**Biochemist:** The target is a 4-oxalocrotonate tautomerase domain-containing protein from Evtepia.

Target sequence: MPSMYVNVPRLEQETKNTLVAKLYDAAAPVLKAPHIYTFVNEYETLYENGQPAPQKMVVANIEAGPIKEEKVNAIAEGMRAAVREVLGEDKDLTLVFHDNGLDRIAIGGVTIATKMKK

Starting minibinder: SVHEKNLDMFHDIFVNNEDLMDKLVAYAEEHKKHFDDEQFKALGEFQKYHKKVMAAEDPDERAGHEDDLKDFMRDFSEEYGQMMIDFLATQ

Predicted structure:
């Protein structure tokens, strides 16, 4: 199951709920997964090159199986649109998509690769 | 690549587990609202290739069917590999 980790500035709970719903709507049709977890982490201060910076950035990390780059672009475009719609057009999204192998995903203390060996 | 490594593992898992295909089909039906008609059509083709492997009694014939299955699975896993990962996570 894919996991999405979204780092946002401080937001009201209702705004977070709306944002997450729209981020999910952008990603789910592309990922085609029955279960997608989203973790929202609020940052208090954004630092750039060691200095406080305007809190205009949302960073999303997605951990999932490999997909084509064109699909990553589709997710990134849709999620960026969601960020701008919900948080304002001065906000932007950085998305980092990480491909994971069966030997790197562990459920119940064992990798899928190991569990499926007989 | 991560895709090619997963392809090798998917192939090995399915050629060594005769009943896994029926379980994958049942999994896809259980979660069908998350999958499209094209994916279900491709899953039907997967079943056909897998069945040829499982039904082969001659080792040379089986090896040929295993190669054909892997060629099919390359495109299938590139497009629908997440479903395979999520399914295997439930096993």
């Amino acid at each position: 199951m894919p996991s999405m980790y979204v780092n946002v500035p401080r937001l009201e709970q209702e705004t977070k709920n709306t944002l997450v719903a729209k981020l999910y709507d952008a990603a789910a049709p592309v990922l085609k997964a029955p279960h997608i977890y989203t973790f929202v982490n609020e940052y208090e201060t954004l630092y750039e090159n060691g200095q406080p910076a305007p809190q205009k950035m949302v960073v999303a990390n997605i951990e999932a199986g490999p997909i084509k780059e064109e699909k990553v672009n589709a997710i990134a475009e849709g999620m960026r649109a969601a960020v701008r719609e919900v948080l304002g057009e001065d906000k932007d999204l950085t998305l980092v998509f990480h491909d994971n192998g069966l030997d790197r995903i562990a459920i119940g203390g064992v990798t899928i690769a190991t569990k499926m060996k007989k | 690549s991560v895709h090619e490594k997963n392809l090798d593992m998917f192939h090995d898992i399915f050629v060594n587990n005769e009943d896994l295909m029926d379980k994958l089909v049942a999994y896809a039906e259980e979660h069908k609202k998350h999958f499209d008609d094209e994916q279900f059509k491709a899953l039907g083709e997967f079943q056909k290739y897998h069945k040829k492997v499982m039904a082969a009694e001659d080792p040379d014939e089986r090896a040929g069917h295993e190669d054909d299955l892997k060629d099919f699975m390359r495109d299938f896993s590139e497009e629908y590999g997440q479903m395979m990962i999520d399914f295997l996570a439930t096993q």

Structural biologist: All the structures and binding effects I describe come from computed predictions, not laboratory measurements.

Biochemist: Before I put L88M on the order sheet, does it hurt binding?

Structural biologist: Yes, predicted binding suffers, so the starting design remains the current lead. In the binder's fourth helix, L88 rests against target L102, I112 and M116. Methionine reaches the same residues, so the contacts don't explain the loss, though branched leucine may fit this hydrophobic patch more snugly.

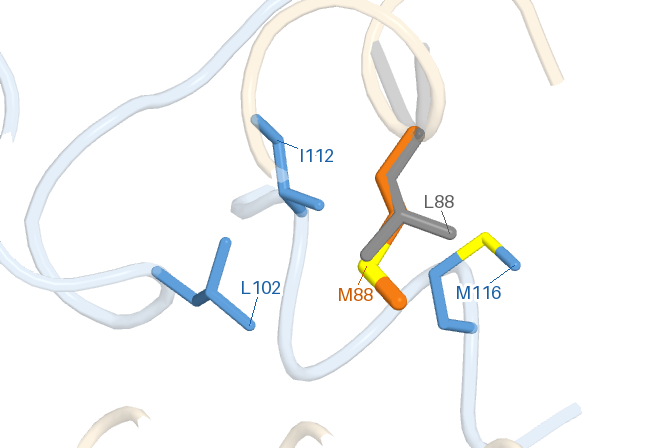
L88M with target L102, I112 and M116, showing the old side chain in gray, the new one in orange and target residues in blue. Only one of the repeated predictions is pictured each time, with dashes for its possible hydrogen bonds; the discussion ignores those that don't recur across predictions.

Biochemist: I was wondering whether H31N makes this a weaker binder.

Structural biologist: Not weaker, just about equivalent in the prediction, so it isn't kept. In the binder's second helix, histidine lies against target P34, whereas asparagine hydrogen-bonds to target H35. Trading a packing contact for a polar one may come out even, although contacts also shift elsewhere.

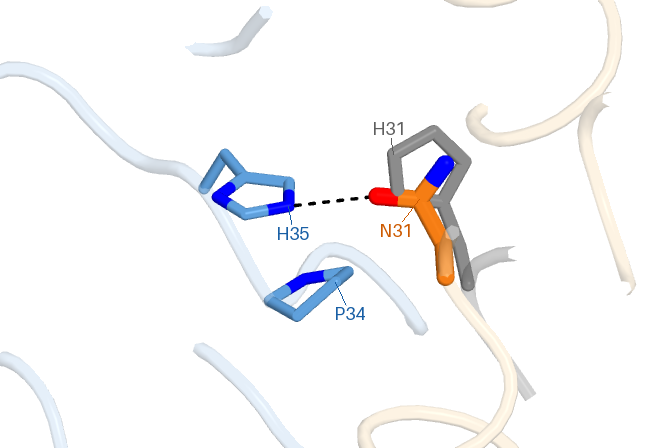
H31N beside target P34 and H35.

Biochemist: Verdict on A89M?

Structural biologist: Neutral for predicted binding, and the current lead stands. The binder's fourth-helix alanine only grazes target I107, I112 and K115, while methionine settles against target M1, I105, I107 and I112. That suits a hydrophobic surface, but binder I85 shifts from target L102 to I105 and hydrogen bonds disappear elsewhere, perhaps cancelling any benefit.

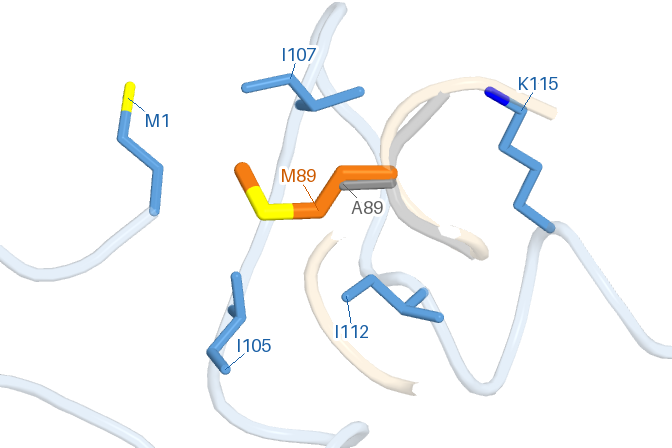
A89M among target M1, I105, I107, I112 and K115.

Biochemist: Can I order E79K without worrying about losing binding?

Structural biologist: Yes, binding is expected to hold steady, though the edit isn't carried forward. Binder E79, in the fourth helix, makes a salt bridge and a backbone hydrogen bond to target K71. Lysine merely brushes target K32 and K71. Since reversing the charge is tolerated, that bridge seems dispensable, or new packing elsewhere compensates.

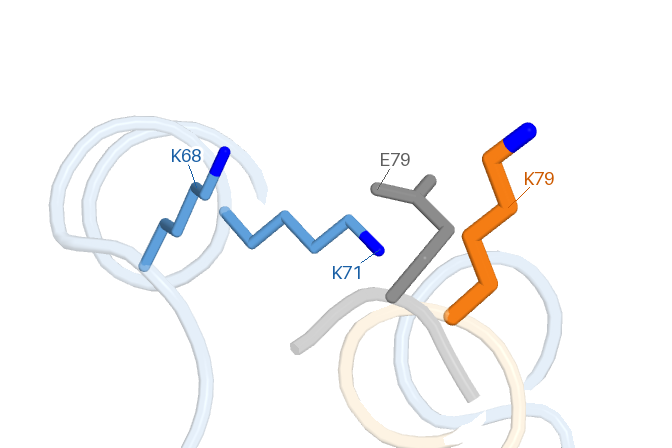
E79K near target K68 and K71.

Biochemist: Label Q91E as gain, loss or neutral for binding.

Structural biologist: Neutral, as modelled, so glutamine stays. Either side chain at the binder's C-terminus leans on target M116. The added negative charge forms no salt bridge with nearby target K115, which may be why it brings no advantage.

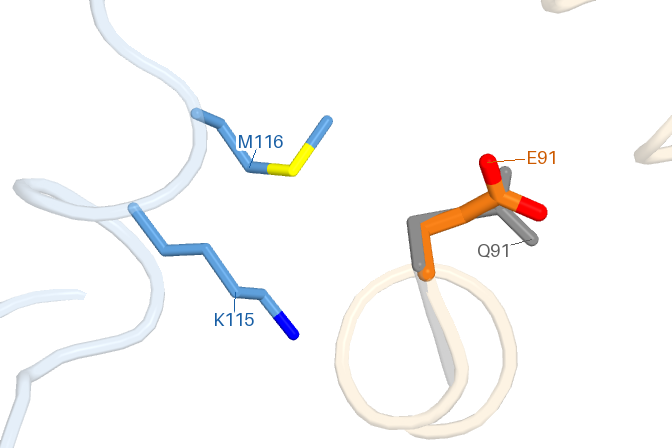
Q91E with target K115 and M116.

Biochemist: Does I85A weaken the interaction with the target?

Structural biologist: Yes, it weakens the predicted interaction and is dropped. From the fourth helix, binder I85 presses against target L102, while alanine hardly reaches target L102 or I112. Binder L88 also loses its contact with that leucine, suggesting that isoleucine's bulk helps hold the hydrophobic cluster together.

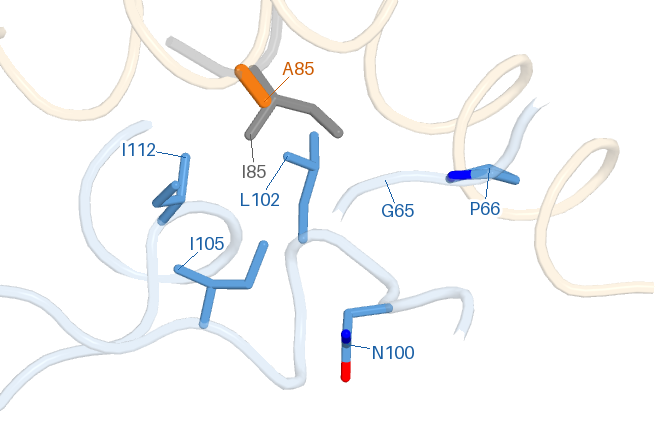
I85A with target P66, N100, L102, I105 and I112.

Biochemist: Before Q82D goes on the order sheet, tell me: does it hurt binding?

Structural biologist: No, it's actually predicted to help, and this candidate becomes the current lead. Both side chains, on the binder's fourth helix, touch target P2 and hydrogen-bond to the backbone of target G65, so the local contacts don't explain it. Elsewhere, binder Y27 meets target P34, while target K32 gains a salt bridge from binder E79 and packing from binder Y80. The shorter side chain may let the binder seat differently.

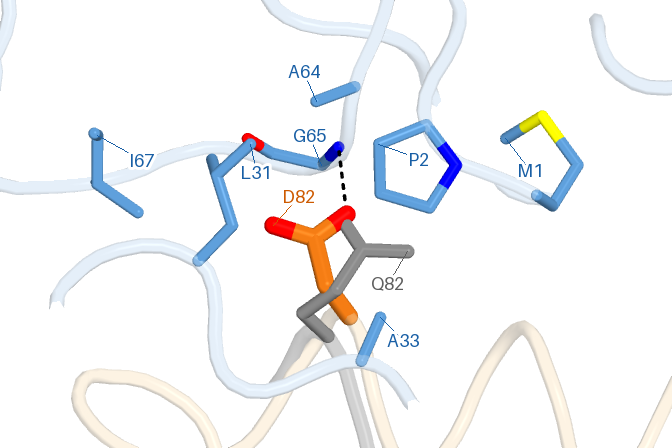
Q82D surrounded by target M1, P2, L31, A33, A64 and G65.

Biochemist: Might you tell me whether H31L/Q91E makes it a weaker binder?

Structural biologist: Not weaker; it's predicted to match the current lead, which keeps Q82D alone. Leucine at binder position 31 covers target P34 and H35, as histidine now does. The terminal glutamate only skims target K115 and M116, loosening glutamine's contact with the latter. Neither edit appears to add a firm attachment.

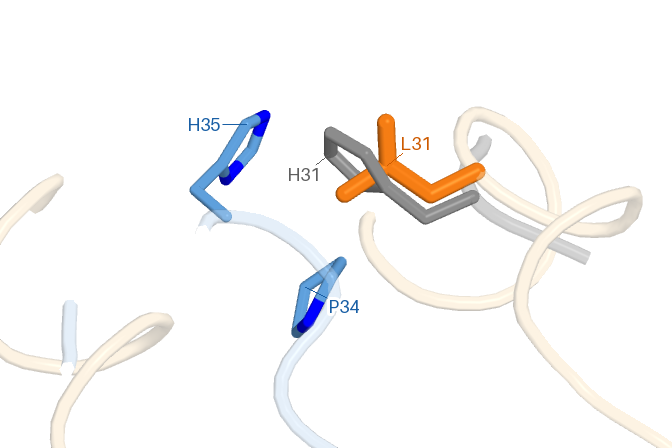
H31L next to target P34 and H35.

Biochemist: Your verdict on V2Y?

Structural biologist: Strongly detrimental in the prediction, so valine stays. At the start of the first helix, binder V2 nestles against target P66, D99 and N100. Tyrosine leaves target P66 and hydrogen-bonds to target D103 and the G101 backbone. Meanwhile, binder N6 loses its hydrogen bond to the target's N100 backbone, and binder I85 comes off target L102. The large ring probably disturbs more than its new bonds repay.

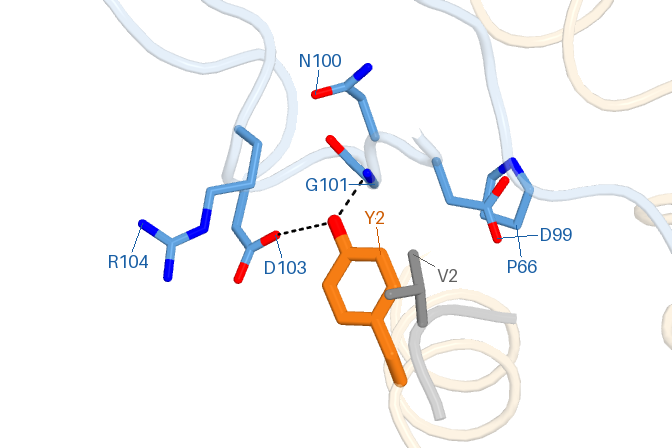
V2Y with target P66, D99, N100, G101 and D103.

Biochemist: Can I order V2I without fear of losing binding?

Structural biologist: Yes, predicted binding holds about level, and the current lead is unchanged. Isoleucine retains target P66 and D99, though it gives up N100. It is beta-branched and hydrophobic like valine, which plausibly lets it fill much the same space.

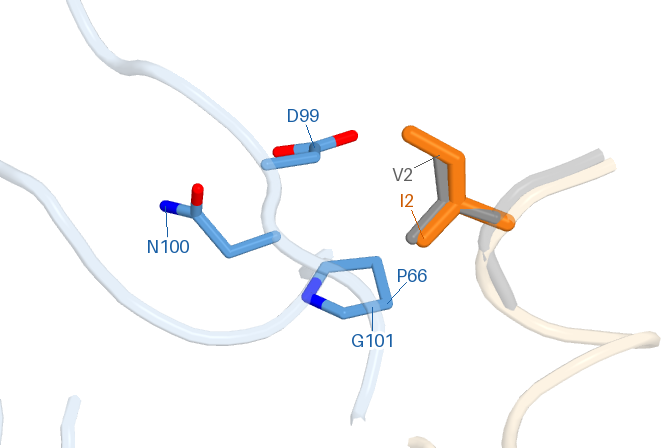
V2I with target P66, D99, N100 and G101.

Biochemist: Is V2S/M83V a gain, a loss or neutral?

Structural biologist: A large predicted loss, and neither edit is kept. Serine at binder position 2 has only a faint touch on target P66 and D99. In the fourth helix, binder M83 just grazes target K32, A33 and P34, whereas valine rests on K32. I suspect the missing hydrophobic packing at position 2, but this pair doesn't separate the effects.

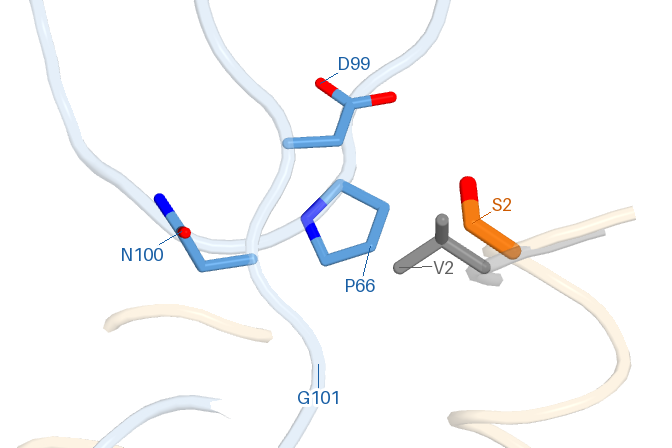
V2S near target P66, D99, N100 and G101.

Biochemist: Does M83I alone weaken the interaction?

Structural biologist: Yes, the modelled interaction weakens, so methionine stays. Isoleucine makes firmer contact with target K32, but binder D86 loses both its hydrogen bond and its packing with target H35. That neighbouring loss may outweigh the new contact.

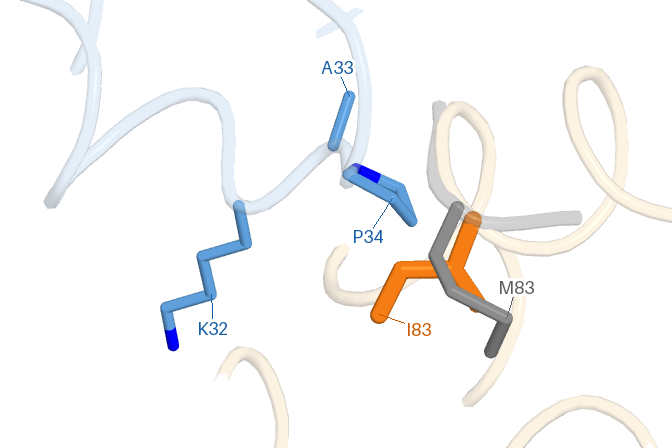
M83I alongside target K32, A33 and P34.

Biochemist: Before I add H3I to the order, does it hurt binding?

Structural biologist: Yes, binding is predicted to suffer, and the edit is set aside. Histidine and isoleucine both sit against target P66 from the binder's first helix, so that contact offers no explanation. Farther away, binder D86 again lets go of target H35, which may reflect a shift in how the binder sits.

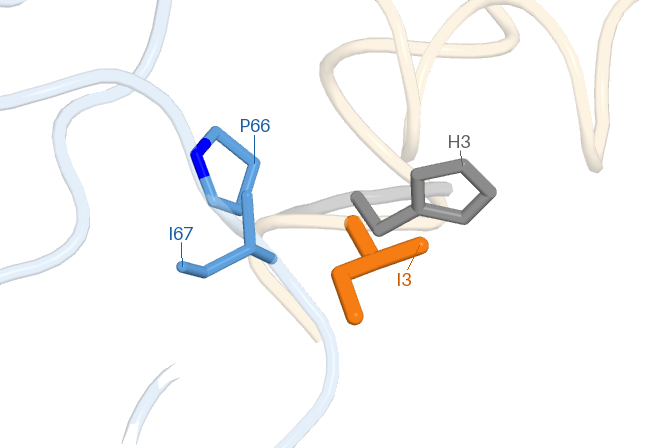
H3I beside target P66 and I67.

Biochemist: I was wondering if Y80K gives a weaker binder.

Structural biologist: Yes, a weaker one by prediction, so tyrosine remains. Binder Y80, in the fourth helix, lies against target K32, while lysine finds no lasting contact. The salt bridge from binder E79 to target K32 goes too. An aromatic ring can cradle a lysine's hydrocarbon stem, whereas another positive charge is likely unwelcome there.

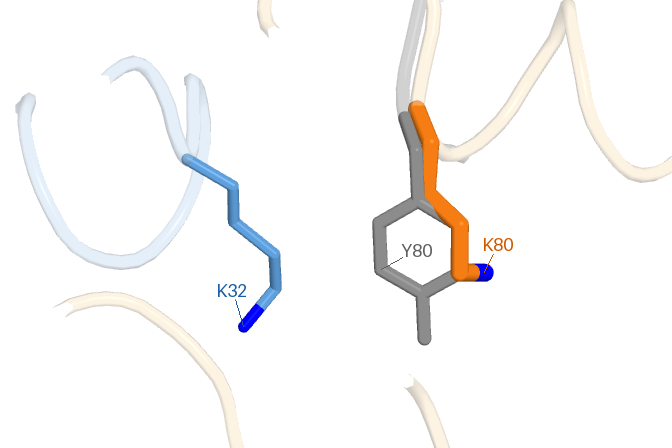
Y80K with target K32.

Biochemist: Verdict on F10I?

Structural biologist: Highly detrimental to computed binding, and it's discarded. Binder F10 extends from the first helix to target L102, which isoleucine scarcely reaches. Binder I85 also loses that leucine, and binder Y80 loses target K32. Hydrophobicity alone seems insufficient here; the ring's reach and shape probably support the surrounding interface.

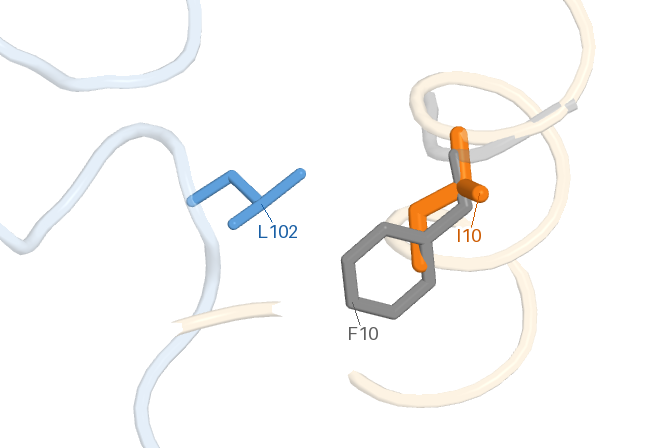
F10I with target L102.

Biochemist: Can I order M83F/Q91W without worrying about binding?

Structural biologist: Yes, binding is expected to stay about the same, so the current lead holds. Binder F83 rests on target P34, which methionine only brushes. Binder W91 keeps the contact with target M116 and adds a backbone hydrogen bond to target K115. There seems to be room for both rings, with no clear net reward.

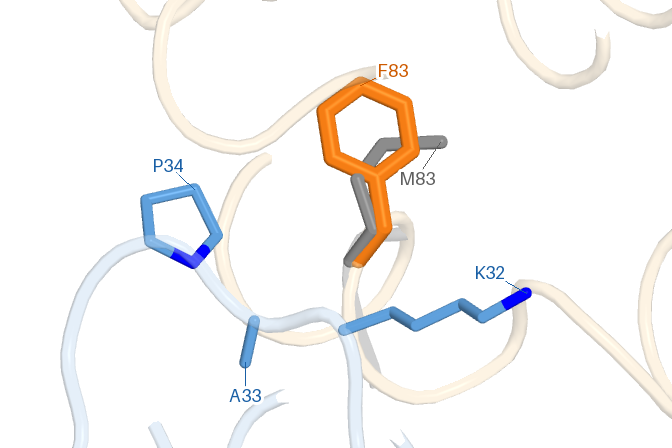
M83F near target K32, A33 and P34.

Biochemist: Label M9V/Y80W as gain, loss or neutral.

Structural biologist: Loss, and a large one in the prediction, so both are dropped. At binder position 9, in the first helix, valine still touches target L102 as methionine does. Tryptophan at binder position 80 fails to keep tyrosine's contact with target K32, and the links from binder E79 to target K32 and binder D86 to target H35 vanish. The bigger ring may fit poorly, but either edit could be responsible.

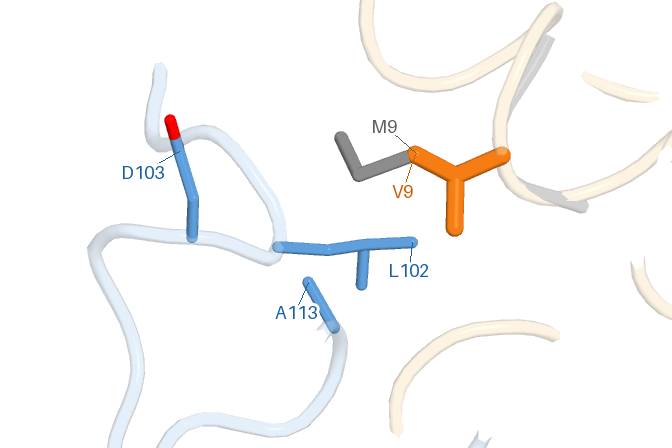
M9V with target L102, D103 and A113.

Biochemist: Does H31N/D82N weaken the interaction?

Structural biologist: No, the predicted interaction tightens, making this candidate the current lead. Binder N31 stays against target P34 and replaces histidine's packing on target H35 with a hydrogen bond. Binder N82 retains target P2 and the hydrogen bond to the target's G65 backbone, and now also fits against that glycine. A neutral amide may sit more comfortably there than a carboxylate. H31N alone is neutral in the starting design, but D82N has no separate candidate, so I can't credit either individually.

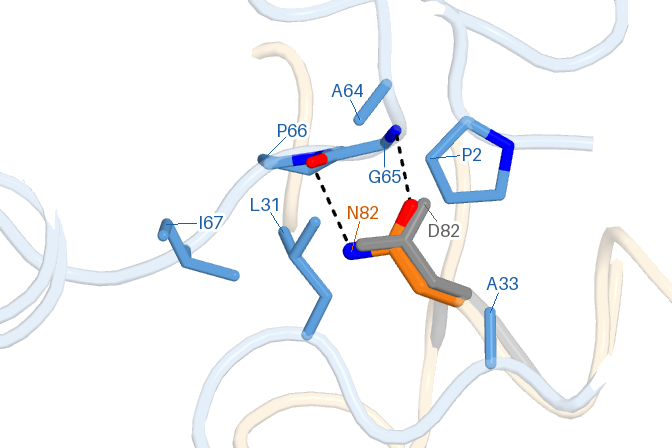
D82N among target P2, L31, A33, A64, G65 and P66.

Biochemist: Before I put M83V/A89M on the sheet, does it hurt binding?

Structural biologist: No, it's predicted to be essentially neutral, and it isn't adopted. Binder M83 now lies on target P34, and valine exchanges that for target K32. Binder A89 touches target I107, while methionine adds target M1, I105 and I112. That wider coverage might offset a cost from valine, or both edits might matter little.

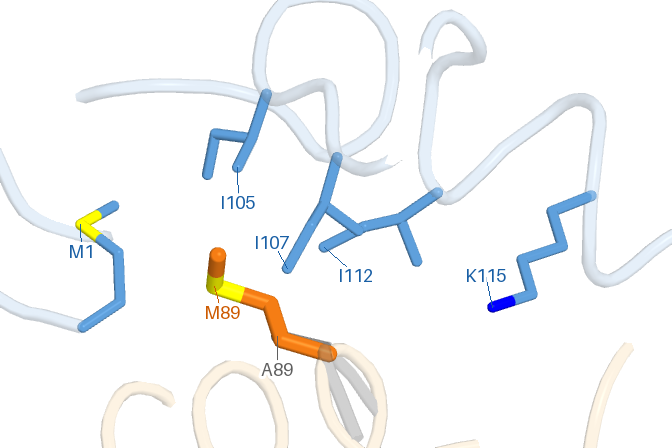
A89M with target M1, I105, I107, I112 and K115.

Biochemist: Which candidate comes out best overall?

Structural biologist: The predictions favor the one carrying H31N/Q82N relative to the start, with position 82 reached by way of aspartate.

Its sequence: SVHEKNLDMFHDIFVNNEDLMDKLVAYAEENKKHFDDEQFKALGEFQKYHKKVMAAEDPDERAGHEDDLKDFMRDFSEEYGNMMIDFLATQ

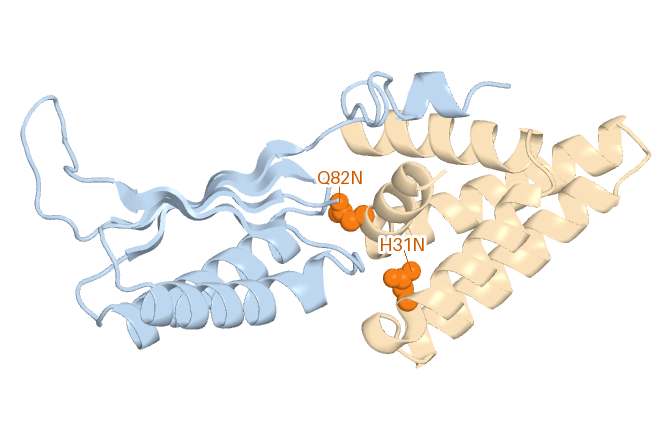
The whole final complex, with the target in pale blue, the binder in pale orange and side chains that differ from the start as orange spheres.

Biochemist: So what does this target want from a binder?

Structural biologist: The predictions favor well-fitted hydrophobic cover for target L102, I112 and M116, supplied by binder M9, F10, I85 and L88. Keep the ring at position 10, the bulk at 85 and leucine at 88. Near target P66, they favor valine or isoleucine at binder position 2, and histidine over isoleucine at 3.

The favored polar contacts run from binder N6 to the backbone of target N100 and L102, from a short side chain at binder position 82 to target G65, and from binder N31 and D86 to target H35. Asparagines at 31 and 82 together fare best. Beside target K32, binder Y80 is preferred.

The predictions argue against tyrosine at binder position 2, lysine at 80 and isoleucine at 83, and against the pairs V2S/M83V and M9V/Y80W. Binder positions 79, 89 and 91 tolerate the edits tried, but extra contact there brings no clear gain in predicted binding.